Scientist: The target is a Streptomyces protein of the pyridoxamine 5'-phosphate oxidase family, or possibly one domain of it.

Its sequence is: MPTDERLAVDLLARTDHGRVATTMGALPFLAPARHIVADERLLLRMPRSHGHHHACVDRVVAYGADNLDSAGPDDDLWSVQVVGTCESHEPTAEQVERFGPTRDAMVYLRIEPRLSTVHTTDGGLERHFGPTL

The starting design, a 68-residue minibinder, is: SKEEEIELKKEIEKAIKELKELANKSKKPFVIKQYEEFKKKYEEDPEPEKLEAYLAMSIQLIYKFKQL

Modelled complex:
Amino acid sequence: MPTDERLAVDLLARTDHGRVATTMGALPFLAPARHIVADERLLLRMPRSHGHHHACVDRVVAYGADNLDSAGPDDDLWSVQVVGTCESHEPTAEQVERFGPTRDAMVYLRIEPRLSTVHTTDGGLERHFGPTL
Amino acid sequence: SKEEEIELKKEIEKAIKELKELANKSKKPFVIKQYEEFKKKYEEDPEPEKLEAYLAMSIQLIYKFKQL
């Protein structure tokens, strides 16, 4: 039976964008990002000019992705969150290539997962990942 | 610190109240399920080292629930 951590990694590996959330004192903060999974760590990319990374570095963050906006009426719904400490990351050339092309200067972040949650419709694990039992 | 712990719990509990209202308003079983599971997880294991995580998770859920 897959753990939430394993399932979260697999769902995030199939997708390429989401949102990072943190707090700035008591104020909520949330920003869009692109992501890849490397070595079971979550890597993020966002435009340097937006400055959103300043709210994330050295903080506990929650990164979320889902198909709630894109799912059709017969699709299983899923939602994933990965929580961990966020740090600045120096990407390898391979990682930059995996993120894909960009016209802007980018900054990269890394999340070490400490807690992962996954929600799916009943039976959705098998439909998304096939019979793994 | 103890003061930070108390403040974080207050903020999480405020977020849970907002999530309840949003989830019930959505009338979507999947959204209600997410709320109930988040609330249960927090109430069963509110360890101090997890409080920042719960608050960050609640921010994500509030954002998504408001879109629905």
């Amino acid at each position: 039976m897959p753990t939430d951590e394993r399932l979260a990694v697999d769902l995030l590996a199939r997708t390429d964008h989401g949102r990072v959330a943190t707090t700035m004192g008591a104020l909520p903060f949330l920003a869009p990002a692109r992501h890849i999974v490397a070595d079971e760590r979550l890597l993020l990319r966002m435009p340097r000019s937006h400055g959103h990374h300043h709210a994330c570095v050295d903080r506990v963050v929650a990164y979320g992705a889902d198909n709630l906006d894109s799912a059709g009426p017969d699709d299983d719904l899923w939602s994933v969150q990965v929580v961990g400490t966020c740090e600045s990351h120096e990407p390898t050339a391979e990682q930059v290539e995996r993120f894909g092309p960009t016209r802007d200067a980018m900054v990269y972040l890394r999340i070490e997962p400490r807690l992962s949650t996954v929600h799916t419709t009943d039976g959705g694990l098998e439909r998304h990942f096939g019979p793994t039992l | 610190s103890k003061e930070e712990e108390i403040e974080l719990k207050k903020e999480i509990e405020k977020a849970i109240k907002e999530l309840k209202e949003l989830a019930n308003k959505s009338k979507k079983p999947f959204v209600i399920k997410q709320y109930e599971e988040f609330k249960k997880k927090y109430e069963e294991d509110p360890e101090p080292e997890k409080l920042e995580a719960y608050l960050a998770m609640s921010i994500q859920l509030i954002y998504k629930f408001k879109q629905l």

Where does it sit?

Colleague: Its second and third helices lie across a face of beta strands, including the target's Arg19, Gln81 and His119, and reach neighbouring loops. All structures and binding outcomes here are computer predictions, not measurements. Each mutant is compared with the baseline, the best design so far.

Scientist: Which way does affinity move with F30R/E52D?

Colleague: Sharply downward in the prediction, with no reliable pose. In the baseline, the binder's Phe30, on helix 2, nestles among the target's Leu68, Leu77, Trp78 and His119, while Glu52, on helix 3, touches Val60. A charged arginine probably suits that largely nonpolar patch poorly, though either edit could be responsible.

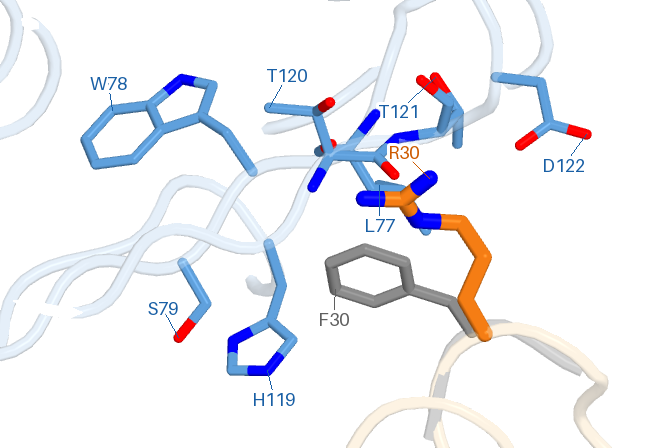
F30R overlaid on the baseline pose near the target's Leu77, Trp78 and His119, with the old side chain gray, the new one orange and target residues blue. Dashes in these pictures mark polar contacts in a single prediction; some don't hold up in repeat predictions, and the text doesn't count them.

Scientist: How would you characterise the impact of E52W/L61G on the bound state?

Colleague: It is predicted to be greatly destabilised, and the placement becomes uncertain. Tryptophan puts a bulky ring where Glu52 met the target's Val60. The binder's Leu61 only grazed the target's Gln81, but glycine there could loosen helix 3.

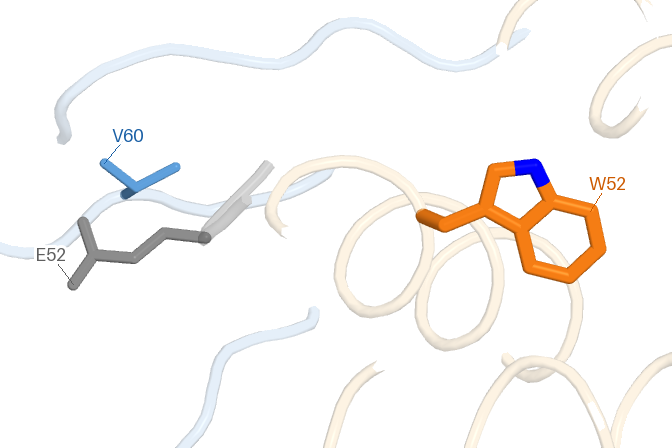
E52W overlaid on the baseline pose beside the target's Val60.

Scientist: What happens to binding in the Q60K/K64L mutant?

Colleague: It likely falls a long way, with no dependable pose. On helix 3, Gln60 hydrogen-bonds to the backbone of the target's Arg19 and Ala62, and Lys64 forms salt bridges with Asp66 and Asp69. Lysine cannot accept hydrogen bonds as glutamine does, and leucine cannot pair with acids, so both edits may hurt.

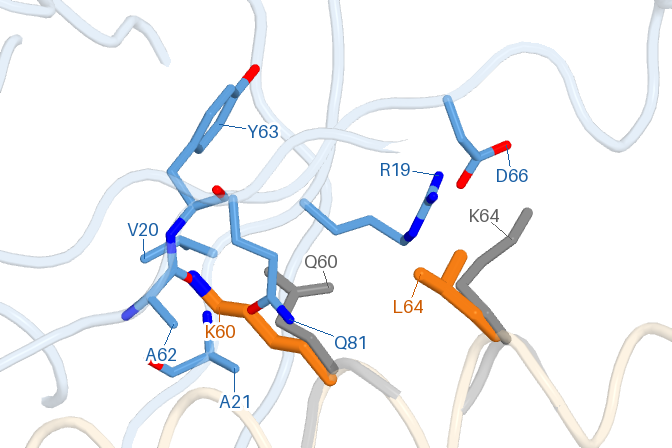
Q60K/K64L overlaid on the baseline pose near the target's Arg19, Ala62 and Asp66.

Scientist: After E52R/L61A, does binding go down?

Colleague: Yes, steeply in the prediction, and the binder finds no convincing position. Arginine reverses the charge beside the target's Val60, and alanine shortens the side chain near Gln81. Those light baseline contacts don't explain so large a drop.

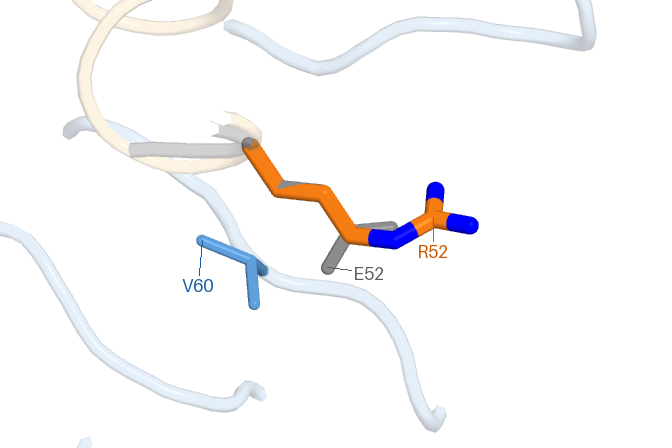
E52R overlaid on the baseline pose next to the target's Val60.

Scientist: True or false: K33R/I59W binds less tightly than the baseline.

Colleague: True, far less tightly as modelled, with no trustworthy pose. On helix 2, Lys33 hydrogen-bonds to the backbone of the target's Thr120 and pairs with Asp122. On helix 3, Ile59 rests against Ala21, Pro28 and Leu30. Arginine keeps the charge, so crowding by tryptophan is a plausible but untested cause.

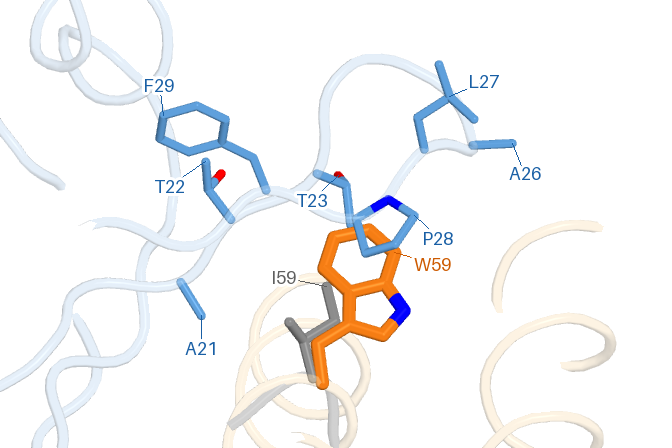
I59W overlaid on the baseline pose near the target's Ala21, Thr23 and Pro28.

Scientist: In which direction does affinity move with A53L/L61I?

Colleague: Upward, by prediction, and this becomes the baseline. On helix 3, Ala53 touched only the target's Val83, whereas leucine also reaches Arg114 and Leu115. Ile61 now sits against Gln81. The binder's Tyr54 and Met57 also gain contact with Leu115, and its Lys41 pairs with Asp4, although contacts with Thr23, Ala62 and Ala21 from other helix 3 residues are lost. Fuller nonpolar packing around Leu115 may explain the gain, but neither edit is tested alone.

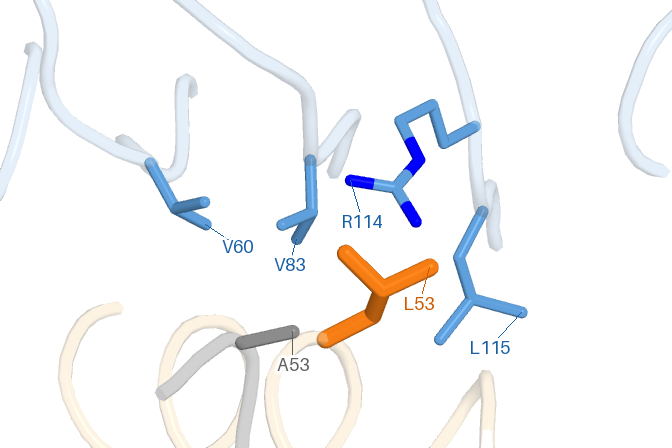
A53L with the target's Val83, Arg114 and Leu115.

Scientist: What does F30I/E52Y do to the bound state?

Colleague: It is expected to destabilise it severely, leaving the pose unresolved. Isoleucine is nonpolar, but may not fill the space Phe30 occupies by the target's Leu77 and Trp78. Tyrosine also adds bulk beside Val60, so the cause is ambiguous.

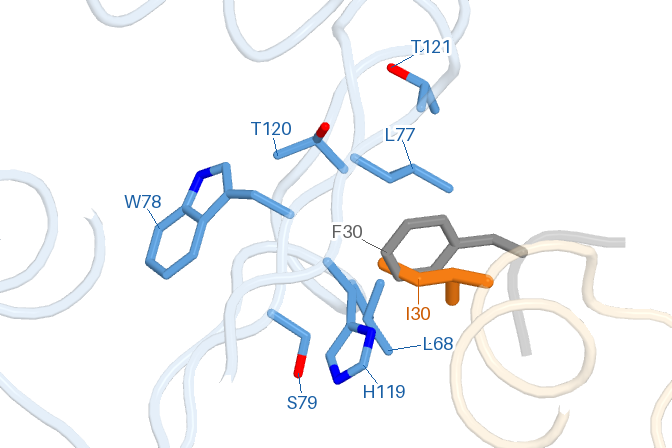
F30I overlaid on the baseline pose among the target's Leu77, Trp78 and His119.

Scientist: What becomes of binding with F38L/L68R?

Colleague: It likely drops a great deal. On helix 2, Phe38 brushed the target's His119, and leucine makes no lasting contact. At the binder's tail, Arg68 keeps the contact with the target's Leu68 and adds a salt bridge to Asp69. However, the binder's Lys33 loses its bond to Thr120, and Lys41 loses Asp4 and Thr117. A looser helix 2 may outweigh the new bridge.

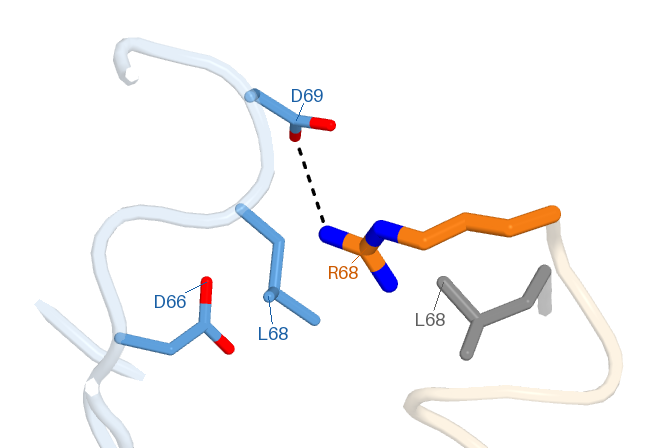
L68R with the target's Asp66, Leu68 and Asp69.

Scientist: Does binding decrease after F30M/Y63F?

Colleague: Yes, it is predicted to fall heavily, with no settled pose. Flexible methionine replaces the flat ring of Phe30 by the target's Trp78. On helix 3, Tyr63 lay against the target's Ala21, Pro28, Phe29 and Leu30, and phenylalanine removes only its hydroxyl. Arginine, isoleucine and methionine at position 30 all accompany large losses, suggesting that the ring matters, though each comes with another edit.

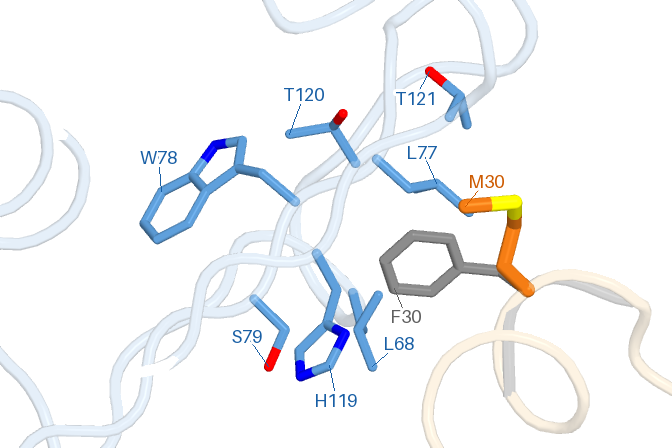
F30M overlaid on the baseline pose near the target's Leu68, Trp78 and His119.

Scientist: True or false: Q34E/E49Y weakens binding relative to the baseline.

Colleague: True, and the computed loss is large. On helix 2, Gln34 hydrogen-bonded to the target's Ser79 and touched His119. Glutamate keeps only the His119 contact, and may place a charge where little water can reach it. On helix 3, Glu49 skimmed the target's Arg114, while tyrosine makes no stable contact and gives up any charge attraction.

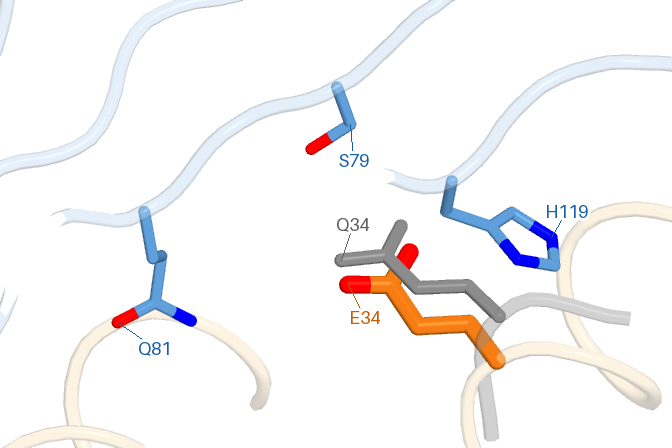
Q34E with the target's Ser79, Gln81 and His119.

Scientist: Where does affinity go with Q34M/I62V?

Colleague: Strongly upward in the prediction, making this the baseline. Met34 gives up the hydrogen bond to the target's Ser79 but lies against both Ser79 and His119, so that bond appears dispensable. The binder's Lys41 also gains a bond to the backbone of the target's Ser116. A flexible nonpolar side chain may suit position 34 better. Position 62, on helix 3, has no persistent target contact before or after, but valine could contribute indirectly.

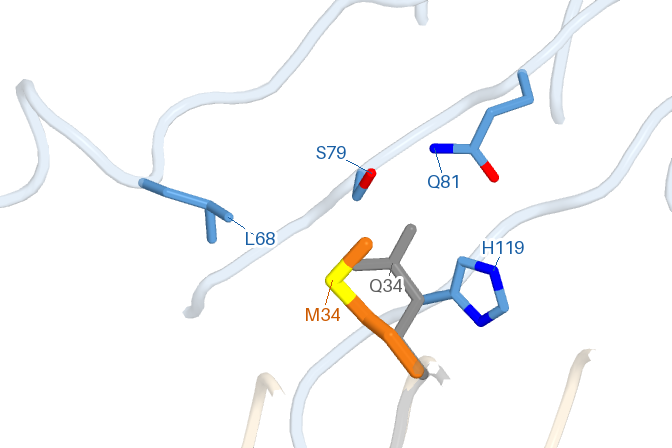
Q34M with the target's Leu68, Ser79 and His119.

Scientist: How is the bound state affected by E37I/M57S?

Colleague: It is greatly destabilised in the model, and no clear pose emerges. On helix 2, Glu37 hydrogen-bonded to the target's His119, which isoleucine's side chain cannot do. On helix 3, Met57 spanned Gln81, Val83 and Leu115 through Thr117, where little serine would probably leave a hollow.

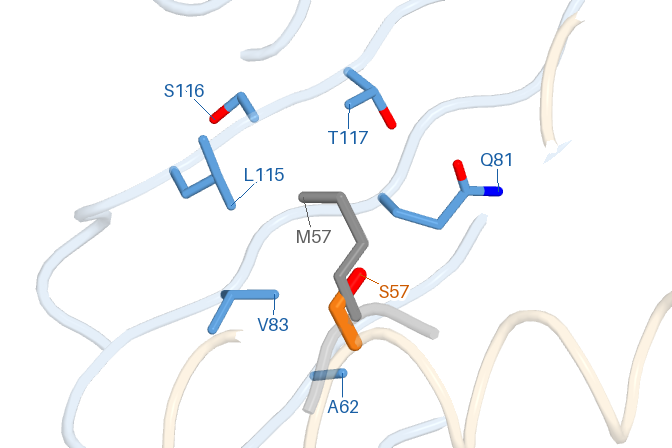
M57S overlaid on the baseline pose near the target's Gln81, Val83 and Leu115.

Scientist: What happens to binding with K41T/Q60V?

Colleague: It likely goes far down. On helix 2, Lys41 paired with the target's Asp4, bonded to the Ser116 backbone and touched Leu115 and Thr117. Threonine holds none of these. Val60 still touches the target's Ala62 but loses glutamine's hydrogen bonds to it and to Arg19. Both replacements seem too short for the old jobs.

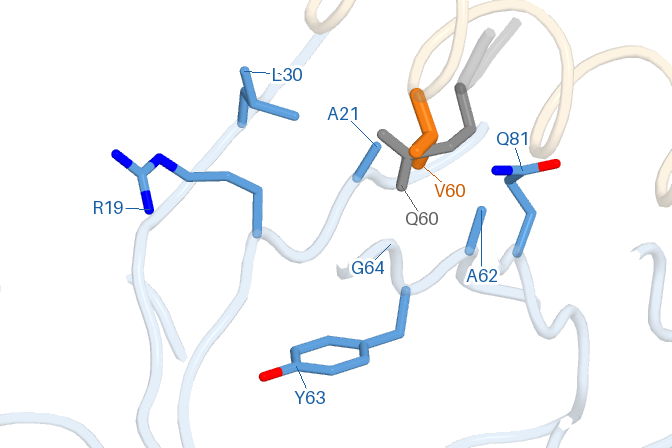
Q60V with the target's Arg19, Ala21 and Ala62.

Scientist: After K33N/F38E, is binding reduced?

Colleague: Yes, by a wide predicted margin. Asn33 hardly reaches the target's Thr120, losing lysine's backbone bond there and its salt bridge to Asp122. Glu38 gains a hydrogen bond to His119, but the binder's Lys41 and Met57 both lose hold of Ser116. The new bond apparently cannot make up for these losses.

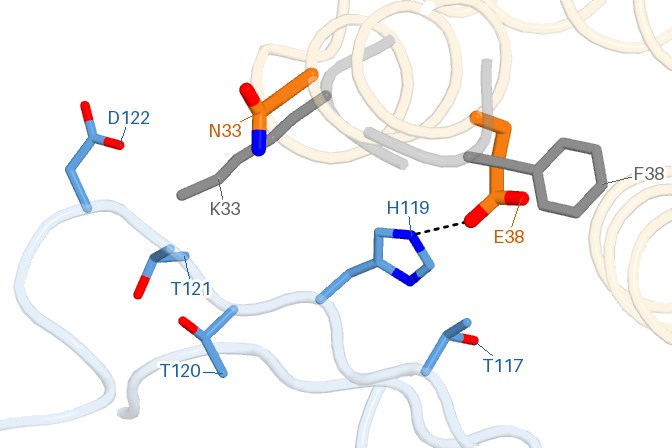
K33N/F38E with the target's His119, Thr120 and Asp122.

Scientist: True or false: K33Y/M57H binds less tightly than the baseline.

Colleague: True, much less tightly by prediction. Tyr33 leans on the target's His119 instead of bonding to Thr120 and Asp122. His57 keeps Gln81, Val83 and Thr117 but loses Leu115 and Ser116, perhaps because a rigid polar ring cannot mould to the strands as methionine does. The binder's Glu37 and Lys41 also lose their hydrogen bonds to His119 and Ser116.

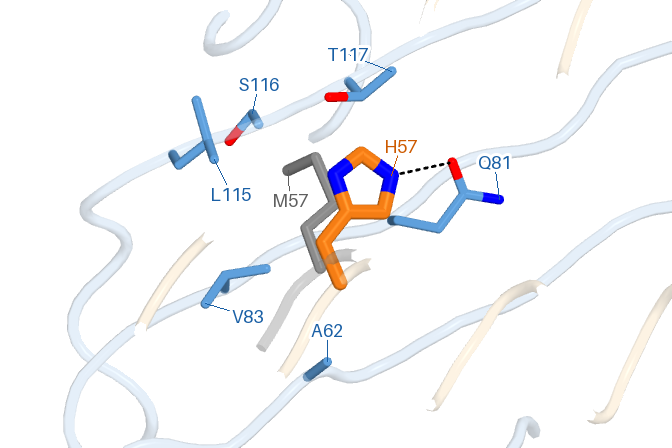
M57H with the target's Gln81, Val83, Leu115 and Thr117.

Scientist: Which way does affinity shift with M34W/Y54H?

Colleague: Downward, in the prediction. Trp34 keeps methionine's contacts with the target's Ser79 and His119 and adds hydrogen bonds to Gln81 and His119. On helix 3, His54 touches Leu115 as tyrosine did, while the binder's Gln60 loses Ala21. The contacts don't readily explain the decline. Tryptophan may be too bulky, or histidine too polar beside a leucine.

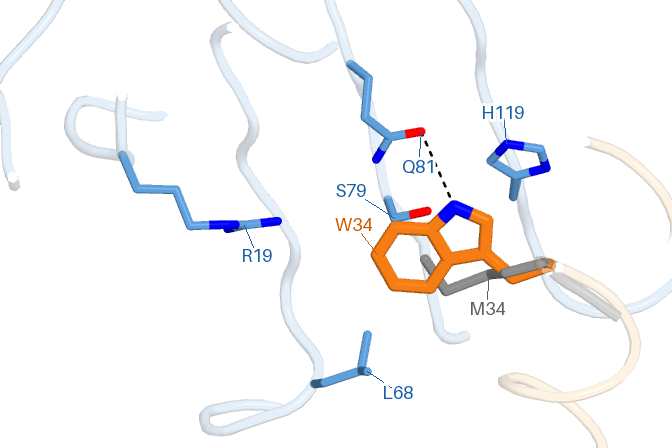
M34W with the target's Ser79, Gln81 and His119.

Scientist: Which design comes out best overall?

Colleague: The one carrying Q34M/A53L/L61I/I62V. It is predicted to bind far better than the starting design, and its interface is modelled with confidence.

Its sequence is: SKEEEIELKKEIEKAIKELKELANKSKKPFVIKMYEEFKKKYEEDPEPEKLELYLAMSIQIVYKFKQL

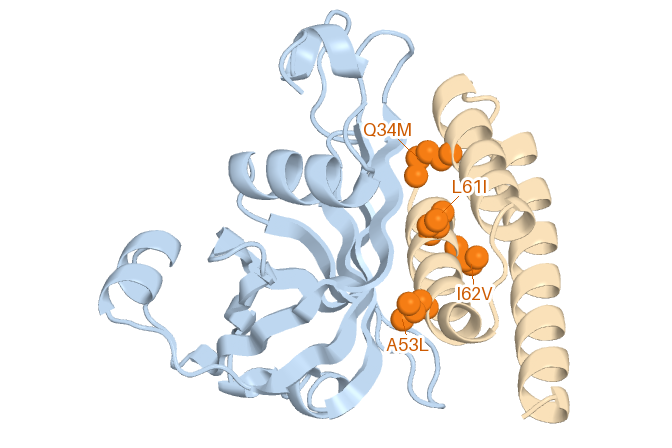
The whole final complex, with the target pale blue, the binder pale orange and side chains that differ from the start as orange spheres.

Scientist: So what does this target want from a binder?

Colleague: The predictions favor nonpolar packing across the strands, held by long polar side chains. For packing, that means the binder's Phe30 by the target's Leu77 and Trp78, Met34 over Ser79 and His119, and Leu53, Tyr54 and Met57 around Leu115. Ile61 meets Gln81, and Tyr63 meets Pro28 and Leu30.

For polar contacts, they favor the binder's Lys33 for the target's Thr120 and Asp122, Glu37 for His119, Lys41 for Asp4 and Ser116, Gln60 for Arg19 and Ala62, and Lys64 for Asp66 and Asp69.

They argue against shortening those side chains, replacing Phe30 or Met57, putting a negative charge at position 34, or adding bulk at 59. Every mutant that replaces Glu52 also fares poorly, for unclear reasons. Since all edits come in pairs, each preference is an inference, and a new salt bridge or hydrogen bond does not by itself mean tighter predicted binding.